# Tuning a nanobody against a Klebsiella pneumoniae fimbrial protein

Target, a fimbrial protein from Klebsiella pneumoniae: MRRRAWFPFTIDLTSCTPGADVSVYFEKDQYVSTEGRLKNTLSDGTEAENVDVELLNTRFTPINLAETPAVAADGKVARLEAIPVAVAEQDGSASLPFYARYYATDAAKAGKVAAYVNFTVVYP

Starting nanobody, numbered sequentially rather than by an antibody scheme: DVQLQASGGGSVQAGGSLRLSCVASQNLSFRTALGWYRQVPGSQRERVALIHASVTVYAGSVEGRFTISRDNAKNSIYLQMNNLKPEDSAVYYCRAESEYDYWGQGTQVTVSS

The predicted pose of the binder on its target:
């Protein structure tokens, strides 16, 4: 019973370099499944079972968090998780838009979901 | 609980321009993804333009000709459509996505050669 309803969200950055463009790169760590999705971190008995959280970019392309970003010939990260956005001149803020959706990995069981992702800010 | 009202459609010759408007019944947060979609009878709705925070994305077929924008003071989003082609003829819908998914009622655009 896989149900896909995606949700928009933003990563809101502060203290970025005003006037620069900024993006993020999502880190592969303990929160990331081998399939490149975010695991449900709850295990207290109230948790949804067989459900991951899948991140998508603004073009609705799944972001495979298990892959290392490619580095281009000029030494820059060739694959950015978001289209770079300009940092606000007045306060150093930036908001990076994404989507998330629930992804059934098997017969899903209803319950609570909590997922986390680490990221690194990059100036492309 | 959000109502979206789309307007600005009409008939125009190829090469012409139209500006679509969509007014929301309440303030839309920066976390709300706002878009314009279009549909020709018998086909699925296709995304034409999206604005989410400060990022805009366009379908390849309209890039360089269409511009999405928002005016938060008026709770409005717009689609400026330039250099229109007959294949742009469709019903255009605005969409607001947050915790909930809201659609406008649509406005017809007809481009004649």

All structures and mutation effects described here come from computational prediction, not from measurement.

## 1. A53I

Binder A53, in CDR2, only grazes target T10 and S95. What happens when it becomes a larger, hydrophobic isoleucine?

Prediction: The mutation is computed to be unfavorable, and the starting design remains the parent, the design on which the next candidate is built. No reliable binding pose emerges, so poor accommodation of the extra bulk is only a guess.

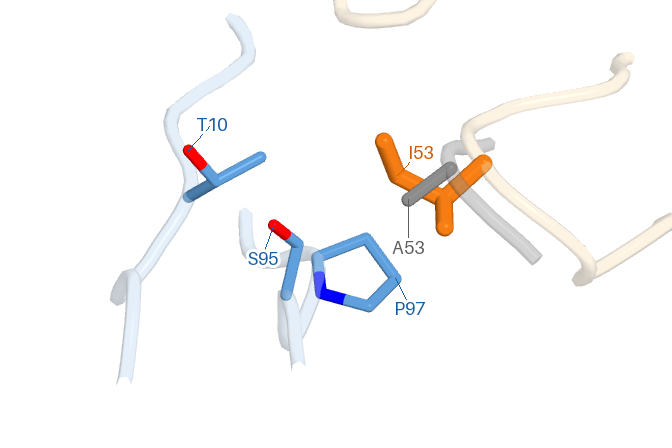
A53I near target T10, S95 and P97, with the old side chain in gray, the new one in orange and target residues in blue. In every panel, a dashed line is a polar contact in that particular model; the text counts only contacts that most of the models share.

## 2. H52F

Binder H52, also in CDR2, rests against target P8 and P97. How does a phenylalanine ring compare?

Prediction: The candidate is predicted to bind more tightly and becomes the parent. F52 keeps both prolines and adds target T10 and Y99. Elsewhere, binder L50 now meets target T58, while binder A33 eases away from target P8. A nonpolar ring probably suits this patch of prolines and tyrosine better than the more polar histidine does.

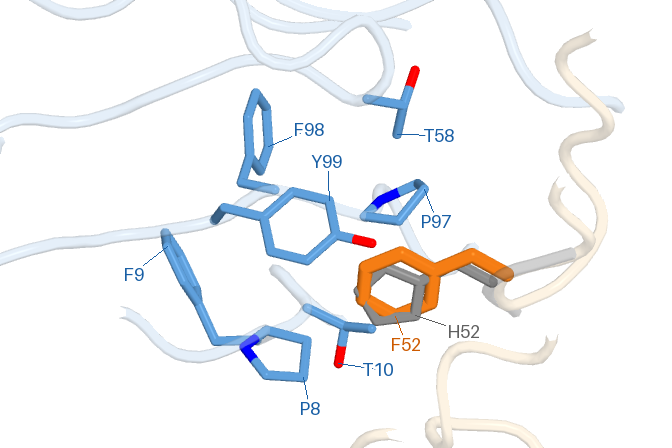
H52F among target residues including P8, T10, P97 and Y99.

## 3. L50V

In CDR2, binder L50 lies against target T58. What does shortening it to valine do?

Prediction: Predicted affinity decreases, so the parent keeps leucine. V50 loses T58 and only brushes target Y99. Binder A53 gains contact with target P97, but binder E97 loses its hydrogen bond to target Y99. In this parent, the shorter side chain seems to unsettle neighboring contacts.

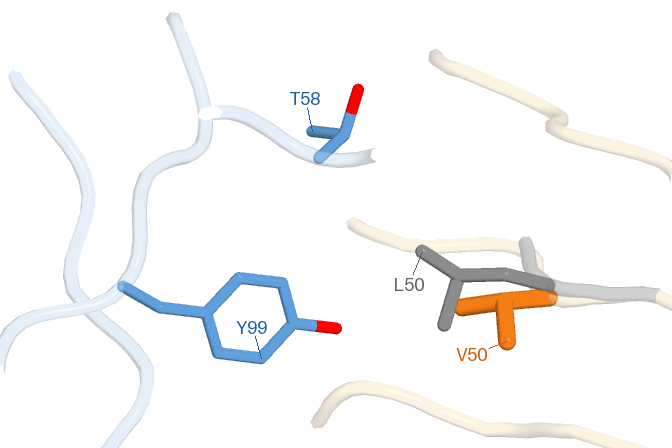
L50V beside target T58 and Y99.

## 4. E99P

Binder E99, in CDR3, makes only glancing contact with target R4. How does proline fare here?

Prediction: This candidate is expected to be a much weaker binder and is dropped. It cannot be placed on the target with confidence. Proline restricts the backbone and removes an amide hydrogen, so it may distort CDR3 even where the original side chain touches little.

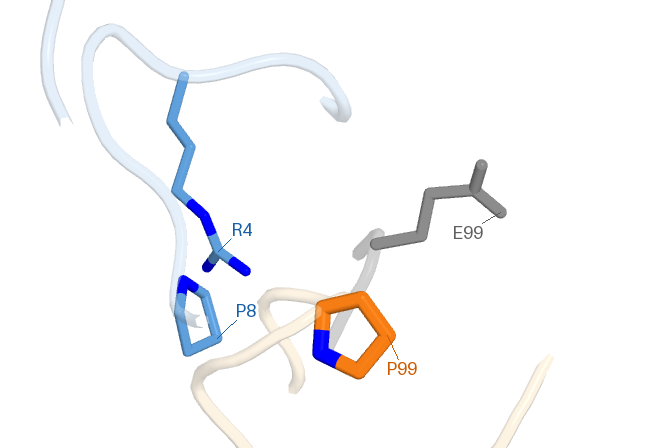
E99P laid onto the parent's pose, near target R4 and P8.

## 5. R31N

Binder R31, in CDR1, presses against and hydrogen-bonds to target T10, and forms a salt bridge with target D12. What follows from a change to asparagine?

Prediction: The mutation is predicted to be harmful, and arginine stays. N31 preserves both interactions with T10 but loses the salt bridge, and binder L50 slips off target T58. The likely cost is the loss of a long, positive side chain that can reach the aspartate.

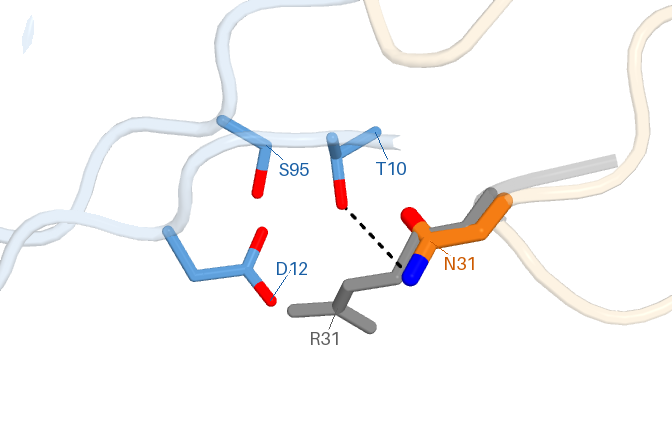
R31N with target T10, D12 and S95.

## 6. A53T

Binder A53 sits just within reach of target S95. What does threonine, small and bearing a hydroxyl, do here?

Prediction: Predicted affinity increases, and A53T joins H52F in the parent. T53 fits against S95 and hydrogen-bonds to its backbone. Threonine and isoleucine both branch near the backbone, so their opposite outcomes suggest that modest size and a hydrogen-bonding group suit this target strand.

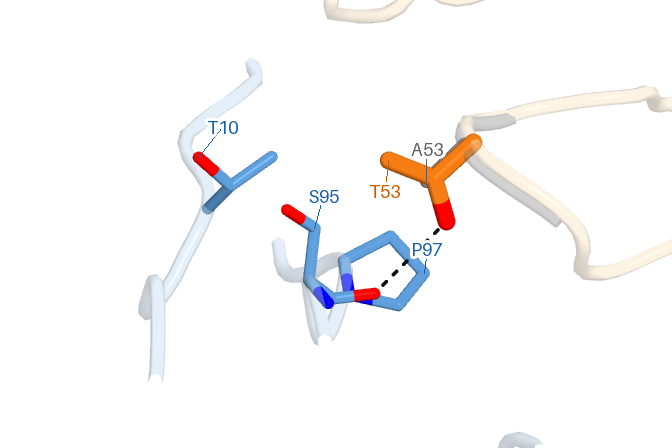
A53T next to target T10, S95 and P97.

## 7. D101E

Binder D101, in CDR3, lies against target R4. What is the effect of glutamate, which has the same charge but is one carbon longer?

Prediction: The candidate is predicted to bind more weakly, leaving the parent unchanged. E101 makes no lasting contact with the target. Charge alone appears insufficient, and the shorter aspartate may sit better against the arginine.

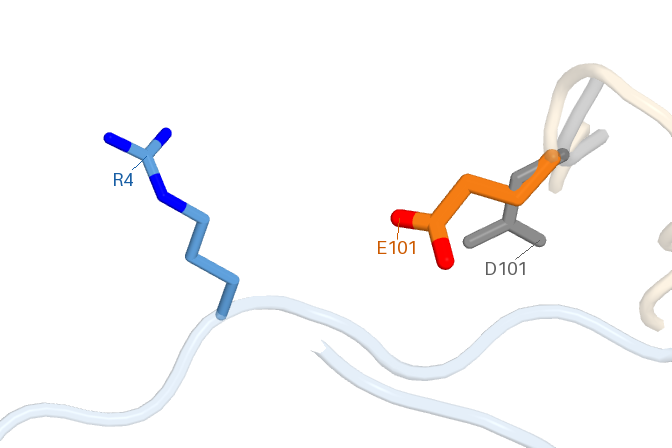
D101E alongside target R4.

## 8. T53H and V55F

Binder T53 contacts target S95 and hydrogen-bonds to its backbone, while binder V55 rests on target I83 and P97. What happens when these CDR2 residues become histidine and phenylalanine, respectively?

Prediction: The pair is computed to be strongly unfavorable, and neither mutation is kept. No dependable pose is found. Two new rings could crowd the interface, and the threonine hydroxyl is gone, but the effects of the two mutations cannot be separated.

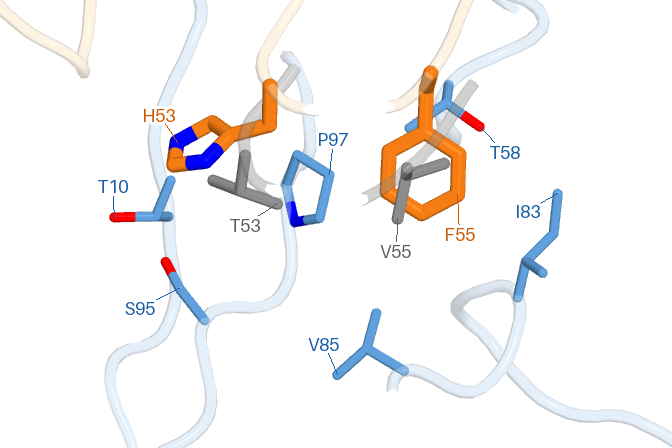
T53H and V55F among target residues including I83, V85, S95 and P97.

## 9. L50V

Binder L50 still leans on target T58, but the parent now carries T53. How does valine at position 50 fare in this setting?

Prediction: Once more a weaker binder is expected, and L50 remains. V50 only skims target Y99. Binder V55 and V57 take up contact with target T58, apparently without making up for the change.

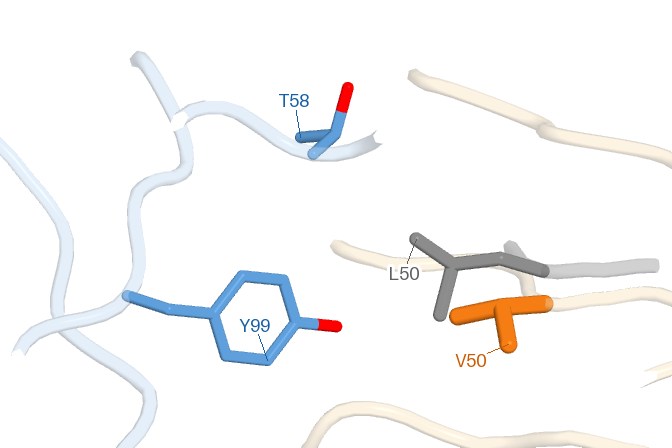
L50V near target T58 and Y99.

## 10. L50N

Asparagine resembles leucine in shape but is polar. What happens when it replaces binder L50 against target T58?

Prediction: Predicted affinity decreases, and the parent stands. N50 contacts target F60 instead, and binder A33, F52 and V55 gain contacts with target Y99, F9 and T58, respectively. However, binder R47 loses its hydrogen bond to the backbone of target T58, and binder T53 no longer fits snugly against target S95. These losses, perhaps with the cost of burying an amide, seem to outweigh the gains.

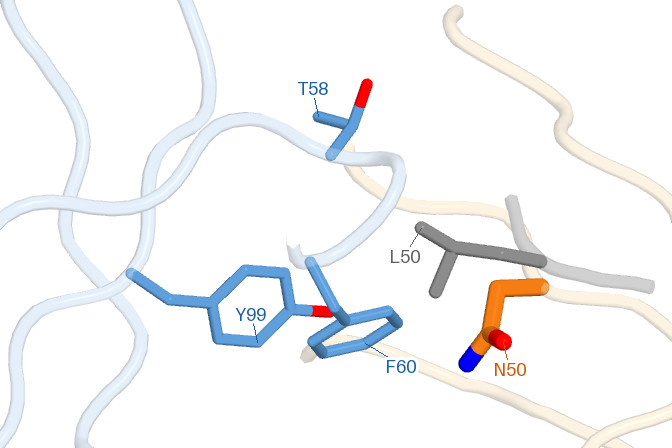
L50N with target T58, F60 and Y99.

## 11. A33P and D101E

Binder A33, in CDR1, lightly touches target P8 and Y99, and binder D101 rests against target R4. What comes of combining proline at 33 with glutamate at 101?

Prediction: Together they are predicted to be harmless but no improvement, so the parent is retained. P33 settles against target P8, while E101 has no stable target partner. Binder L50 loses target T58, and binder E97 loses target P8. Since D101E alone is unfavorable in the same parent, the proline appears to offset its cost.

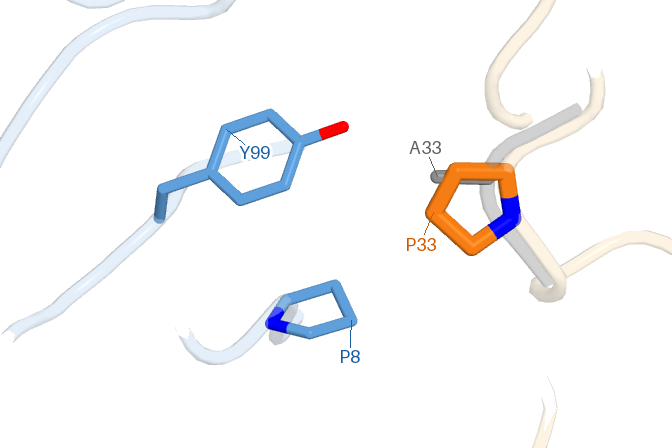
A33P beside target P8 and Y99.

## 12. S54M

Binder S54, in CDR2, has only marginal contact with target V85. What does a long, nonpolar methionine do next to that valine?

Prediction: The candidate is predicted to bind far more weakly and is set aside. With no trustworthy pose, contacts cannot explain the result. The CDR2 turn may need a small or polar residue here.

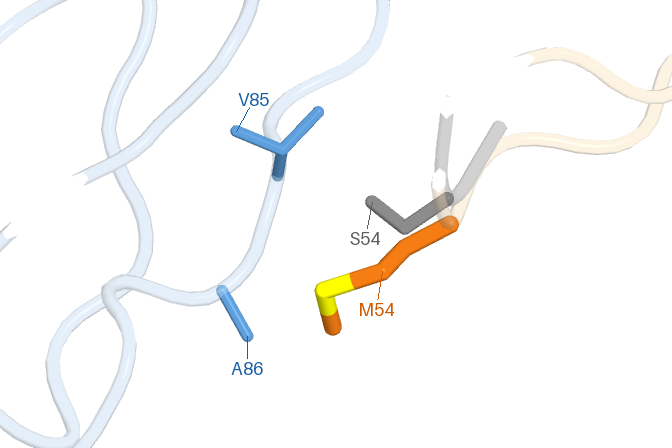
S54M laid onto the parent's pose, near target V85 and A86.

## 13. A33P and L50V

Binder A33 grazes target P8 and Y99, and binder L50 contacts target T58. How do proline at 33 and valine at 50 behave together?

Prediction: The combination is computed to be favorable, and both mutations enter the parent. P33 sits against target P8, whereas V50 has no persistent target contact. Binder R47 gains a hydrogen bond to target Y99, and binder E97 shifts its packing from target P8 to Y99. Binder V55 lets go of target I83.

L50V alone is unfavorable in the same parent, so the proline makes the difference in the valine's presence. It may seat the binder in a way that brings polar partners closer to target Y99. A33P is not tested alone, so whether the valine adds anything is unresolved.

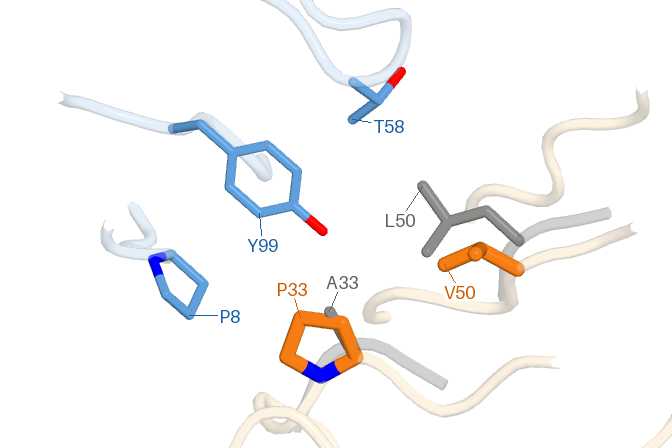
A33P and L50V with target P8, T58 and Y99.

## 14. Y58R

Binder Y58, in CDR2, scarcely reaches target R59. What happens with a positively charged arginine in its place?

Prediction: Predicted affinity is about the same, and the parent keeps tyrosine. R58 holds no regular contact with the target. The position probably lies far enough toward the rim for arginine to avoid the like charge.

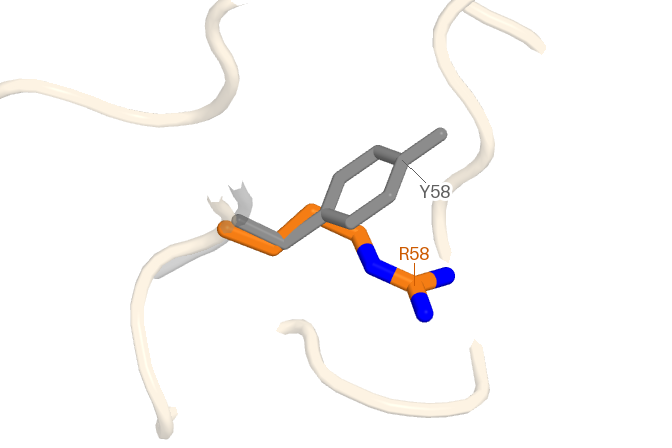
Y58R, with no target residue close enough to be drawn.

## 15. F52Y

Binder F52 nestles among target P8, T10, P97 and Y99. What is the effect of tyrosine, which adds a single hydroxyl?

Prediction: The mutation is predicted to be very harmful, so F52 stays. No convincing pose remains. The hydroxyl may lack room or be buried without a partner. Together with the histidine comparison, this suggests a site that prefers a wholly nonpolar ring.

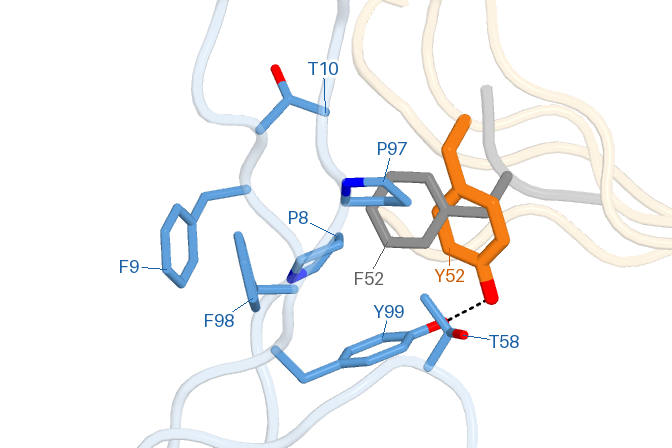
F52Y among target residues including P8, T10, P97 and Y99.

## 16. T53G and D101E

Binder T53 touches target S95 and hydrogen-bonds to its backbone, and binder D101 meets target R4. What results from glycine at 53 with glutamate at 101?

Prediction: A much weaker binder is expected, and the parent is unchanged. The candidate has no well-defined pose. Glycine removes the hydroxyl and may loosen CDR2, while D101E is unfavorable alone in an earlier parent. Both could contribute, in unknown shares.

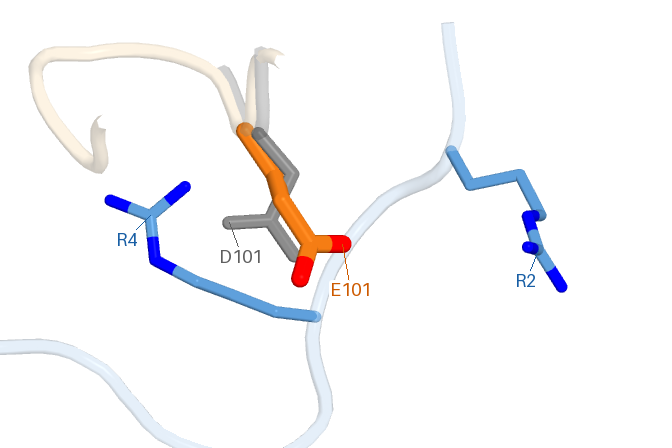
D101E laid onto the parent's pose, near target R2 and R4.

## 17. Y100N

Binder Y100, in CDR3, rests on target M1. How does a smaller, polar asparagine compare?

Prediction: The change is computed to be roughly neutral and is not carried forward. N100 gives up M1 and makes a backbone hydrogen bond with target R4. One interaction may replace the other, or neither may matter much.

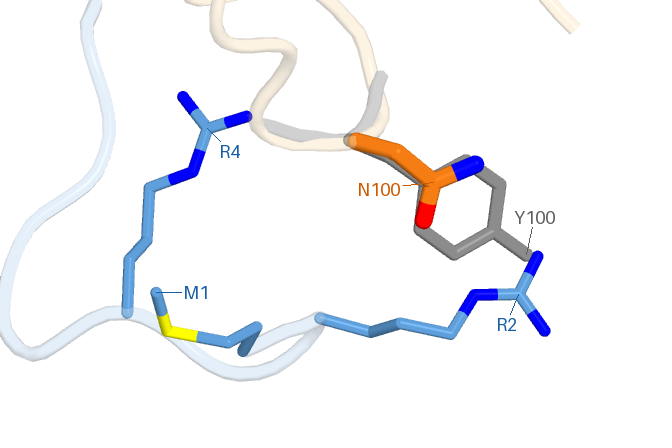
Y100N with target M1, R2 and R4.

## 18. Y100D

Binder Y100 contacts target M1, just ahead of the target's arginines R2 to R4. What does a negatively charged aspartate do here?

Prediction: Predicted affinity hardly moves, and Y100 is retained. D100 only brushes target R4, so the opposite charges do not seem to pair closely. With both replacements tolerated, the tyrosine's contact with M1 probably contributes little.

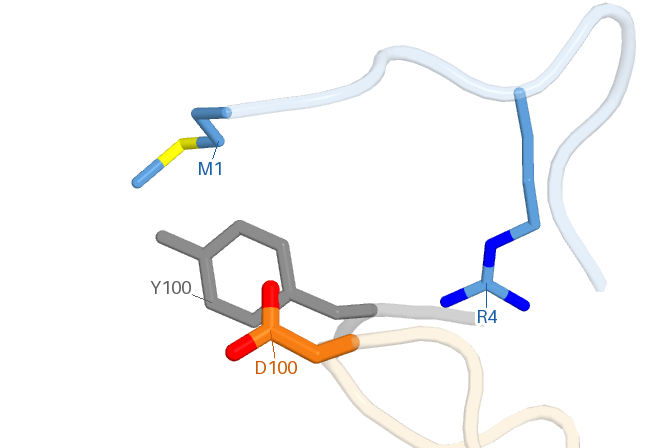
Y100D near target M1 and R4.

## What this target wants from a binder

The best design is candidate 13, carrying A33P, L50V, H52F and A53T. It is predicted to bind much more tightly than the starting nanobody, although its modelled interface is only moderately confident.

Final sequence: DVQLQASGGGSVQAGGSLRLSCVASQNLSFRTPLGWYRQVPGSQRERVAVIFTSVTVYAGSVEGRFTISRDNAKNSIYLQMNNLKPEDSAVYYCRAESEYDYWGQGTQVTVSS

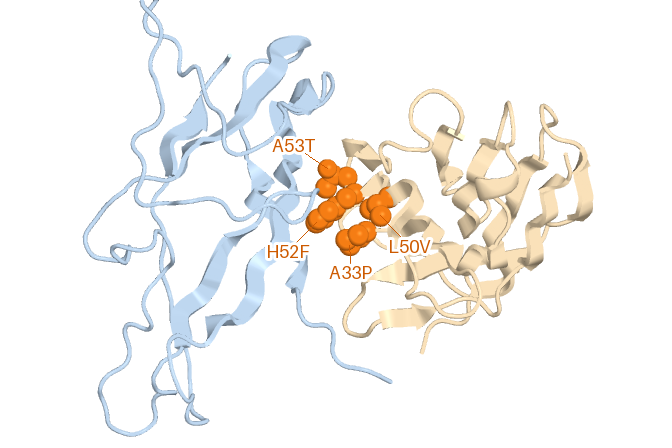
The whole final complex, with the target in pale blue, the binder in pale orange and the side chains that differ from the start as orange spheres.

The predictions favor nonpolar rings against the target's strand surface at P8, P97 and Y99. Binder F52 covers this patch, and binder P33 adds packing against P8. Around them, the predictions favor polar side chains of suitable reach: binder T53 for the backbone of target S95, R31 for target D12, and D101 for target R4. Binder R47, in the framework, and E97 both hydrogen-bond to target Y99, and binder V55 and V57 rest on target P97 and on T58 and R59, respectively, though none of these four is mutated alone.

Binder position 50 depends on context, with valine favored only alongside P33. Binder positions 58 and 100 tolerate the replacements tried, without gain. The predictions disfavor a polar ring at 52, isoleucine at 53, methionine at 54, proline at 99, and asparagine at 31 or 50. Glutamate at 101 is disfavored alone, as are the paired mutations that remove T53.